The target is small ribosomal subunit protein bS6 from Actinomycetota.

Target sequence: MRPYEIVVILDAHLEEAAVQAVINRTGELLSASGGQLTRADKWGKRRLAYEIDHRSEGYYLLMEVSVEPDAVSELDRSLRLTEGVVRHKIVRMPEHSGARAARPRADEPALAGPEHTE

Starting minibinder sequence: SRAERVRRAIEGALREIRRERDPYAKRRLYLVLAVELQEGIARERDPEVRRVFRRAARYVERKIKELQAQ

Folding the sequences together gives this model.
């Protein structure tokens, strides 16, 4: 099992239930392959860094997962086929920088706390 | 020009990311920008604007690798 981070830009008009469904589906796929969804941060609607066609918003979802490298392509395929996913990227997390890279907790839990989201 | 407006917006985003003190949060902000740039490359028809996106994407990928090596 290796740690990965997933950045997902979703259609800005998706309702919260649709966003949560993406998270749940990802967790189900991971469980089926022996992996685990370890963190899901809903950043919410945000403006893209640049404007394209007047529409420069998306709903941003960041997830941390533990998965076998062999199963990453299936996860990637599932996200590509999911309605409402505009774009995503799966990147392996660094192993040796855990102390510096693994401490974002103090400032970032609160945007939508997964267990308290409506 | 559109290419110039896009370049300035990307430069602004990069300035914001550089101010982030937490390497974990900084890496995540670079990853988000990388995804945004990939979307821009996929949708943009103006070759000069696509060139701006591609150049920025190369820079961002380099910064991500540097943070991963730390």
């Amino acid at each position: 099992m290796r740690p990965y981070e997933i950045v997902v830009i979703l259609d800005a008009h998706l309702e919260e239930a649709a966003v949560q469904a993406v998270i749940n589906r990802t967790g189900e796929l991971l469980s089926a392959s022996g992996g685990q969804l370890t963190r899901a941060d809903k950043w919410g609607k945000r403006r893209l860094a640049y404007e394209i066609d007047h529409r420069s918003e998306g709903y941003y979802l960041l997830m941390e997962v533990s998965v076998e490298p062999d199963a990453v392509s299936e996860l990637d395929r599932s996200l590509r086929l999911t309605e409402g996913v505009v774009r995503h990227k799966i990147v392996r997390m660094p192993e040796h920088s855990g102390a510096r890279a693994a401490r974002p907790r103090a400032d970032e839990p609160a945007l939508a706390g997964p267990e308290h989201t409506e | 020009s559109r290419a110039e407006r896009v370049r300035r917006a990307i430069e602004g985003a990069l300035r914001e990311i550089r101010r982030e003190r937490d390497p974990y949060a900084k890496r995540r902000l670079y990853l988000v920008l990388a995804v945004e740039l990939q979307e821009g490359i996929a949708r943009e028809r103006d070759p000069e604007v696509r060139r701006v996106f591609r150049r920025a994407a190369r820079y961002v990928e380099r910064k991500i690798k540097e943070l991963q090596a730390q």

All structures and binding outcomes here are computed predictions, with no experiments behind them.

## Variant 1: R27M/R54L

In the starting binder, Arg27 on helix 2 forms a salt bridge with target Glu5, while Arg54 on helix 3 makes no lasting contact. The R27M/R54L variant is predicted to gain substantial affinity and becomes the parent sequence, on which further mutations are made. The binder shifts, and Met27 rests against target Met93. This hydrophobic pairing may suit the site better than the salt bridge, although R54L could also contribute.

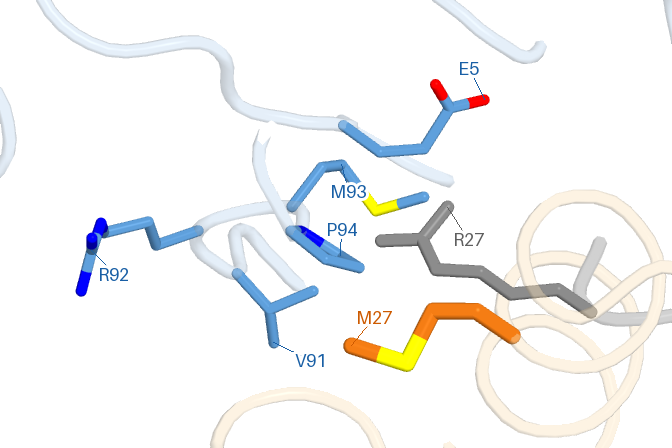
R27M near target Glu5, Val91 and Met93, with the old side chain gray, the new one orange and target residues blue. In every panel, a dashed line is a polar contact in that particular model; some don't hold up in repeat predictions, and the text doesn't count them.

## Variant 2: Y24R/L31A/Q68E

On helix 2, Tyr24 hydrogen-bonds to target Glu64 and touches Met93, while Leu31 covers target Glu5, Val7, Lys89 and Val91. Gln68 on helix 3 hydrogen-bonds to the target's Arg92 backbone. Modelled engagement intensifies with Y24R/L31A/Q68E, which becomes the parent sequence.

In an adjusted pose, Arg24 lies along target Met93, Pro94, His96 and Ser97 and bonds to the Pro94 backbone. Ala31 retains only target Val91, and Glu68 adds packing and a backbone hydrogen bond with target Arg92. A closer fit along this segment may explain the gain, which cannot be assigned to one mutation.

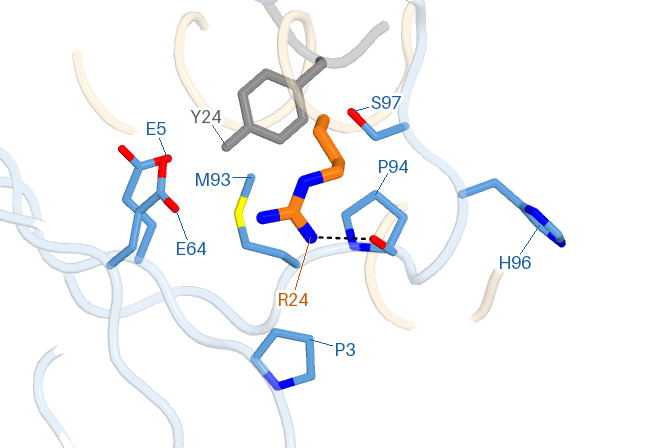
Y24R with target Glu64, Met93, Pro94, His96 and Ser97.

## Variant 3: I10Y/Y59L

Ile10 on helix 1 meets Leu111, Ala112 and Gly113 in the target's C-terminal tail, partly through backbone hydrogen bonds. Tyr59 on helix 3 touches target Pro114. The binder with I10Y/Y59L is predicted to match the parent sequence, which is retained. Tyr10 only grazes target Ala49 and Tyr50, and Leu59 has no partner, suggesting that the lost tail contacts contribute little.

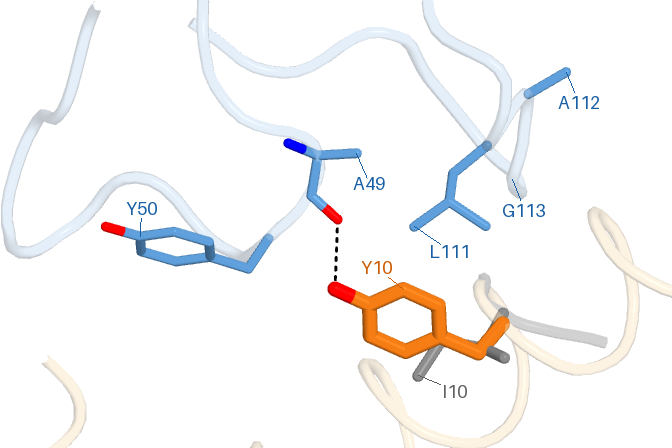
I10Y with target Ala49, Tyr50, Leu111 and Ala112.

## Variant 4: R2N/E11W

On helix 1, Arg2 brushes target Glu51 and Glu11 touches target Gly113. The R2N/E11W variant is expected to keep about the same affinity and is not adopted. Asn2 makes no stable contact. Trp11 reaches target Leu111 as binder Ala13 and Leu33 leave it, so one hydrophobic contact may simply replace others.

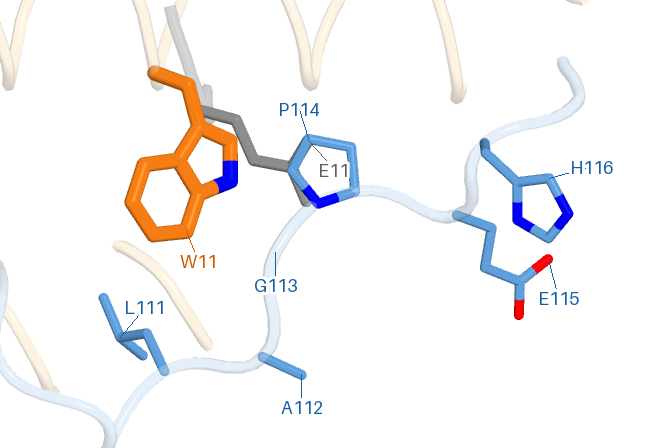
E11W beside target Leu111 through His116.

## Variant 5: E11Q/E20I

Glu11 lies against target Gly113, and Glu20, in a binder loop, skims target Ala102. Predicted engagement is essentially unchanged with E11Q/E20I, so the parent sequence stays. Gln11 lightly touches target Pro114 and Glu115, and Ile20 finds no partner. Neither negative charge appears important in this pose.

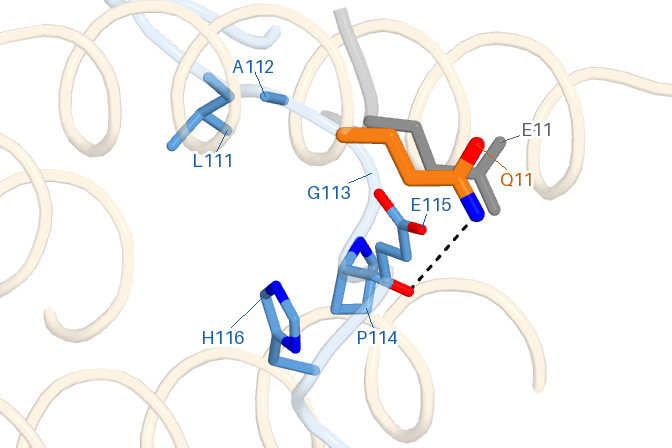
E11Q near target Gly113, Pro114 and Glu115.

## Variant 6: R28K/L33K/E66A

Arg28 on helix 2 forms salt bridges with target Glu5, Asp41 and Glu64 and lies against Trp43 and Leu62. Leu33 touches target Leu111, and Glu66 on helix 3 sits near target Glu118. The R28K/L33K/E66A binder matches the parent sequence in computed affinity and is set aside.

The pose moves, with Lys28 still touching target Glu5 and Leu62 but bridging only to Glu64. Lys33 and Ala66 make no lasting contacts. Lysine may suffice at this acidic patch, or relief of repulsion at position 66 may offset the losses.

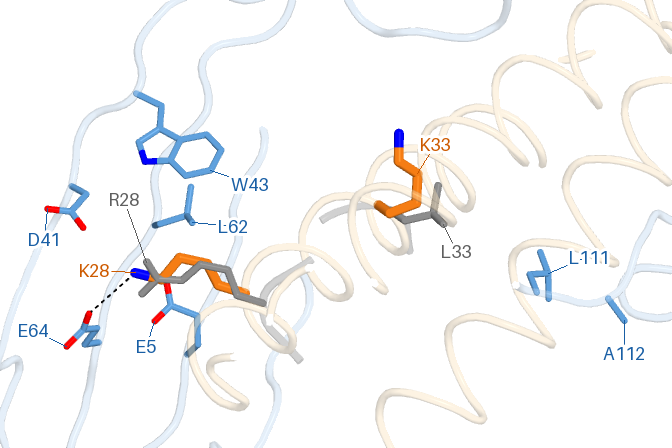
R28K/L33K with target Glu5, Asp41, Trp43, Glu64 and Leu111.

## Variant 7: E11L/E61R

Glu11 contacts target Gly113, and Glu61 on helix 3 forms a salt bridge with target Lys89. The E11L/E61R variant is predicted to keep the affinity of the parent sequence, which stays in place. The binder repositions, Leu11 meets target Leu111, and Arg61 has no stable partner. The salt bridge seems either dispensable or compensated by the new packing.

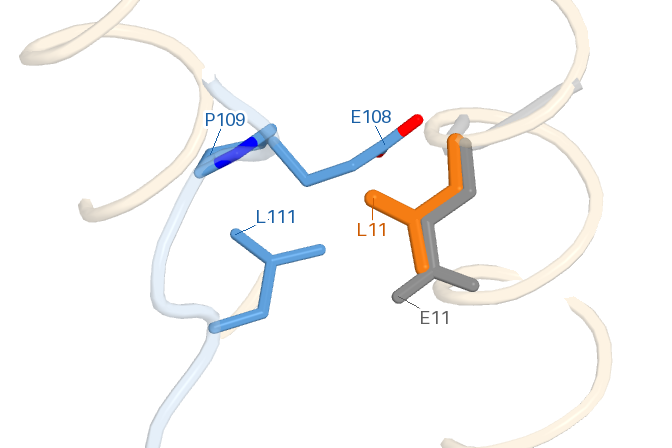
E11L near target Glu108, Pro109 and Leu111, with the old binder overlaid on the new pose.

## Variant 8: R15T/P23S

Arg15 on helix 1 has no regular contact, while Pro23 on helix 2 rests on target Pro94. Modelled engagement holds level with R15T/P23S, and neither mutation is kept. Despite a pose shift, Thr15 stays out of contact and Ser23 still meets target Pro94, which may explain the similar result.

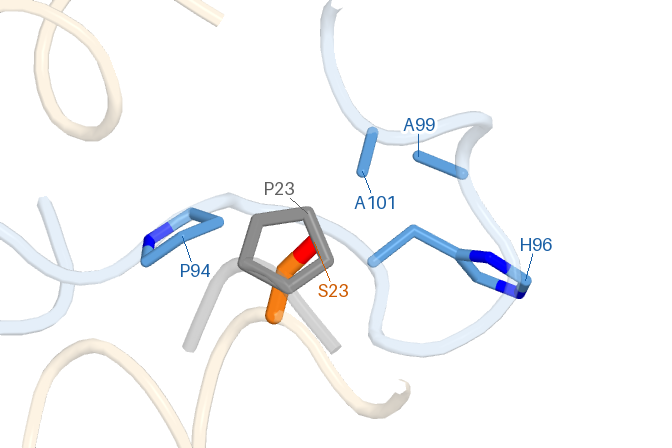
P23S with target Pro94, His96, Ala99 and Ala101.

## Variant 9: P23L/G40A

Near opposite ends of helix 2, Pro23 touches target Pro94 and Gly40 grazes target Tyr50. The binder with P23L/G40A is predicted to outbind the parent sequence and replaces it.

In the new pose, Leu23 contacts target Pro94, Ala99, Arg100 and Ala101, and its backbone hydrogen-bonds to that of Ala99. Ala40 meets target Ile52, and Glu11 bonds to the target backbone at Ala110 and Leu111. Leucine offers greater reach and a backbone NH that proline lacks, while alanine adds a methyl group and favors a helix more than glycine does. Either mutation, or both, could underlie the gain.

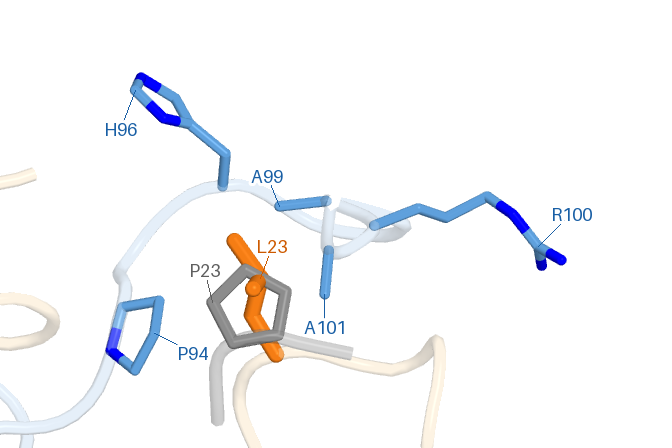
P23L with target Pro94, Ala99, Arg100 and Ala101.

## Variant 10: A13R/R55I

Ala13 on helix 1 just reaches target Tyr50, and Arg55 on helix 3 lies against target Leu111. The A13R/R55I variant is expected to retain similar affinity and is not carried forward. Arg13 hydrogen-bonds to target Tyr50, but Ile55 only skims target Leu111 and Glu11 loses its bond to target Ala110. These changes may cancel.

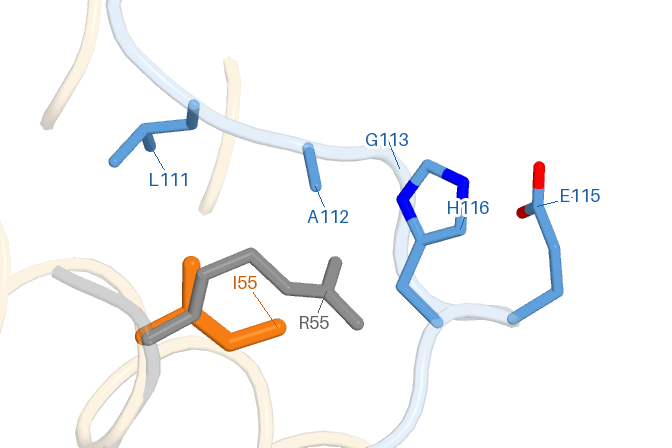
R55I beside target Leu111, Ala112 and Gly113.

## Variant 11: E20L/E68D

Glu20 brushes target Ala101, while Glu68 holds target Arg92 through packing and backbone hydrogen bonds. Predicted engagement wanes with E20L/E68D, and the parent sequence stands. Leu20 has no partner. Asp68 gains a salt bridge to target Arg92 but loses the bond to its backbone, and Glu11 loses its hydrogen bonds to the tail. The shorter aspartate may fit less well, although E20L could share responsibility.

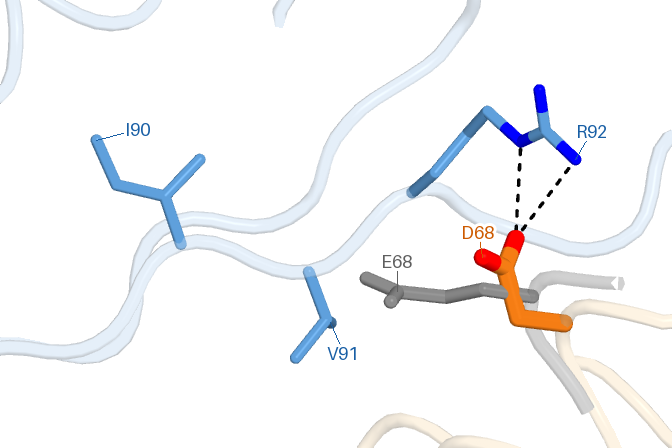
E68D with target Ile90, Val91 and Arg92.

## Variant 12: L23W/E36V

Leu23 contacts target Pro94 and Ala99 through Ala101, and Glu36 on helix 2 hydrogen-bonds to target Tyr60. The L23W/E36V binder is predicted to underperform the parent sequence and is dropped. In a shifted pose, Trp23 keeps target Pro94 but otherwise moves to Ser97 and Gly98. Val36 touches target Ala49, Ile52 and Tyr60 without the hydrogen bond. Either the bulky indole or the missing polar contact may account for the decline.

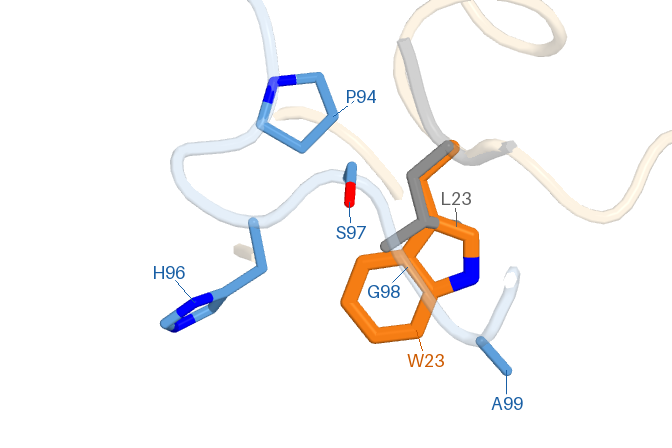
L23W near target Pro94, Ser97 and Gly98, with the old binder overlaid on the new pose.

## Variant 13: R7H/A69N

Arg7 on helix 1 rests on target Leu111, and Ala69 on helix 3 grazes target Arg92. The R7H/A69N variant keeps roughly the same computed affinity and is not adopted. His7 and Asn69 reproduce those contacts, suggesting that both positions tolerate some change.

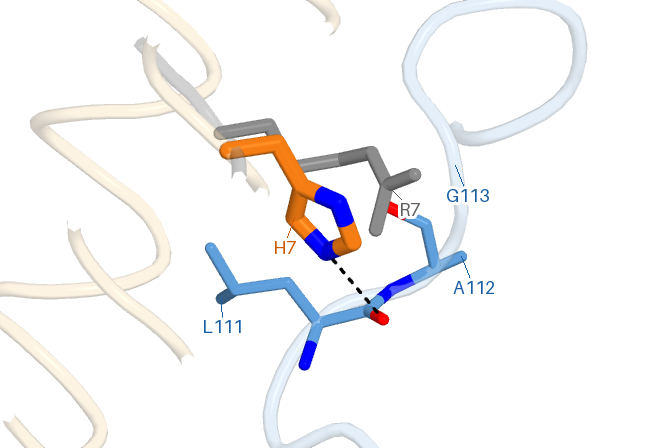
R7H beside target Leu111, Ala112 and Gly113.

## Variant 14: R24E/E36K

Arg24 touches target Met93 and Pro94 and bonds to the Pro94 backbone, while Glu36 bonds to target Tyr60. Modelled engagement weakens with R24E/E36K, so the parent sequence remains. The binder shifts, and Glu24 retains only target Met93. Lys36 lies among target Leu48, Tyr50, Ile52 and Tyr60. Its added packing apparently cannot replace the lost hydrogen bonds, though the effects of the two charge reversals cannot be separated.

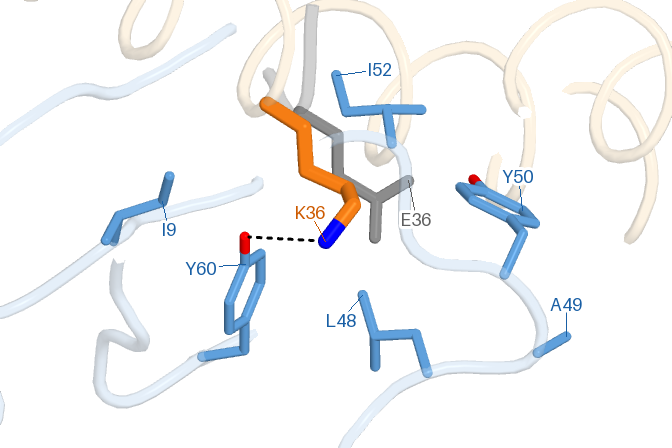
E36K with target Leu48, Tyr50, Ile52 and Tyr60.

## Variant 15: E20N/L23P

Glu20 lightly touches target Ala101, and Leu23 lies along the same target loop, bonded to the Ala99 backbone. The binder with E20N/L23P is expected to underperform the parent sequence and is discarded. The pose changes, Asn20 makes no lasting contact, and Pro23 reaches only target Pro94. This supports a role for leucine's reach and backbone NH, although E20N may also matter.

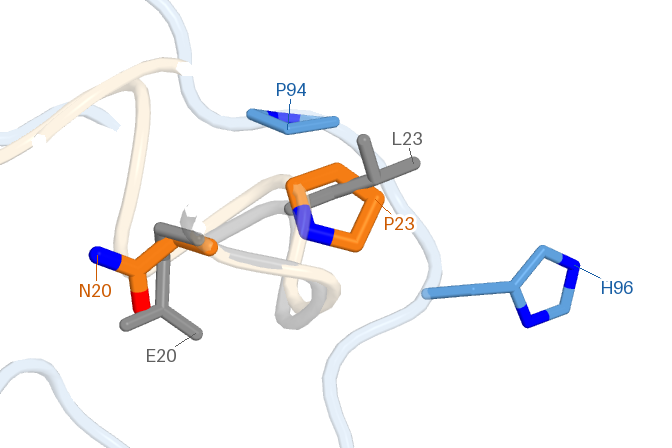
E20N/L23P with target Pro94 and His96, the old binder overlaid on the new pose.

## Variant 16: E11I/E36V

Glu11 contacts target Pro109, Ala110 and Leu111, with hydrogen bonds to the tail's backbone, and Glu36 bonds to target Tyr60. The E11I/E36V variant is predicted to lose affinity and is not kept. Ile11 disengages, and Val36 touches target Ile52 and Tyr60 without a hydrogen bond. Every variant replacing Glu36 fares worse, which points to that bond, but each also carries a second mutation.

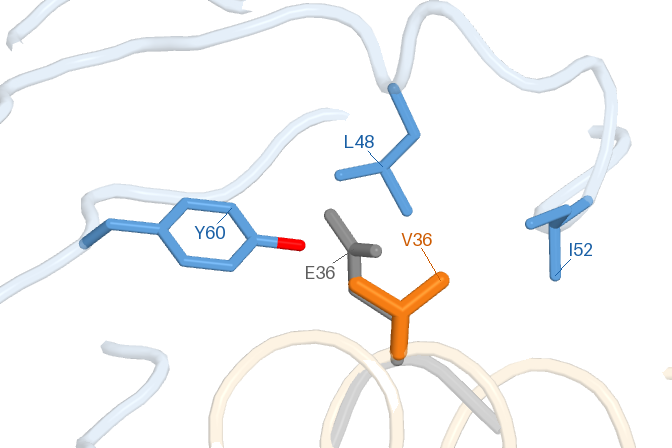
E36V near target Leu48, Ile52 and Tyr60, with the old binder overlaid on the new pose.

## Final design

The best design is variant 9, which carries P23L/Y24R/R27M/L31A/G40A/R54L/Q68E. It is predicted to bind far better than the starting binder, and its interface is modelled with confidence.

Final sequence: SRAERVRRAIEGALREIRRERDLRAKMRLYAVLAVELQEAIARERDPEVRRVFLRAARYVERKIKELEAQ

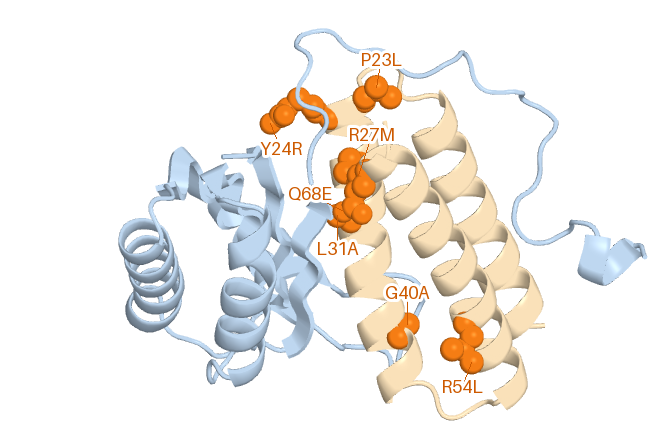
The final complex, with the target pale blue, the binder pale orange and side chains that differ from the start as orange spheres.

## What the predictions favor

The predictions favor a binder whose helix 2 lays nonpolar side chains across the target's strands. Met27 and Ala31 cover target Val91, with Met27 also reaching Met93, while Val32 and Val35 together meet target Val7, Ile9 and Trp43. Charged residues flank this patch: Arg28 pairs with target Glu5 and Glu64, Glu39 with target Arg87, and Glu36 hydrogen-bonds to target Tyr60.

Toward the edges, the favored residues are leucine at 23 and arginine at 24 for the target loop around Pro94, alanine at 40 against target Ile52, and glutamate at 68 beside target Arg92. These preferences are inferred from mutations made in combination.

Changes facing the target's far tail generally make little predicted difference, although Glu11 may be worth keeping once it bonds there. The predictions disfavor combinations that put valine or lysine at 36, proline or tryptophan at 23, glutamate at 24, or aspartate at 68, each of which gives up an existing hydrogen bond to the target.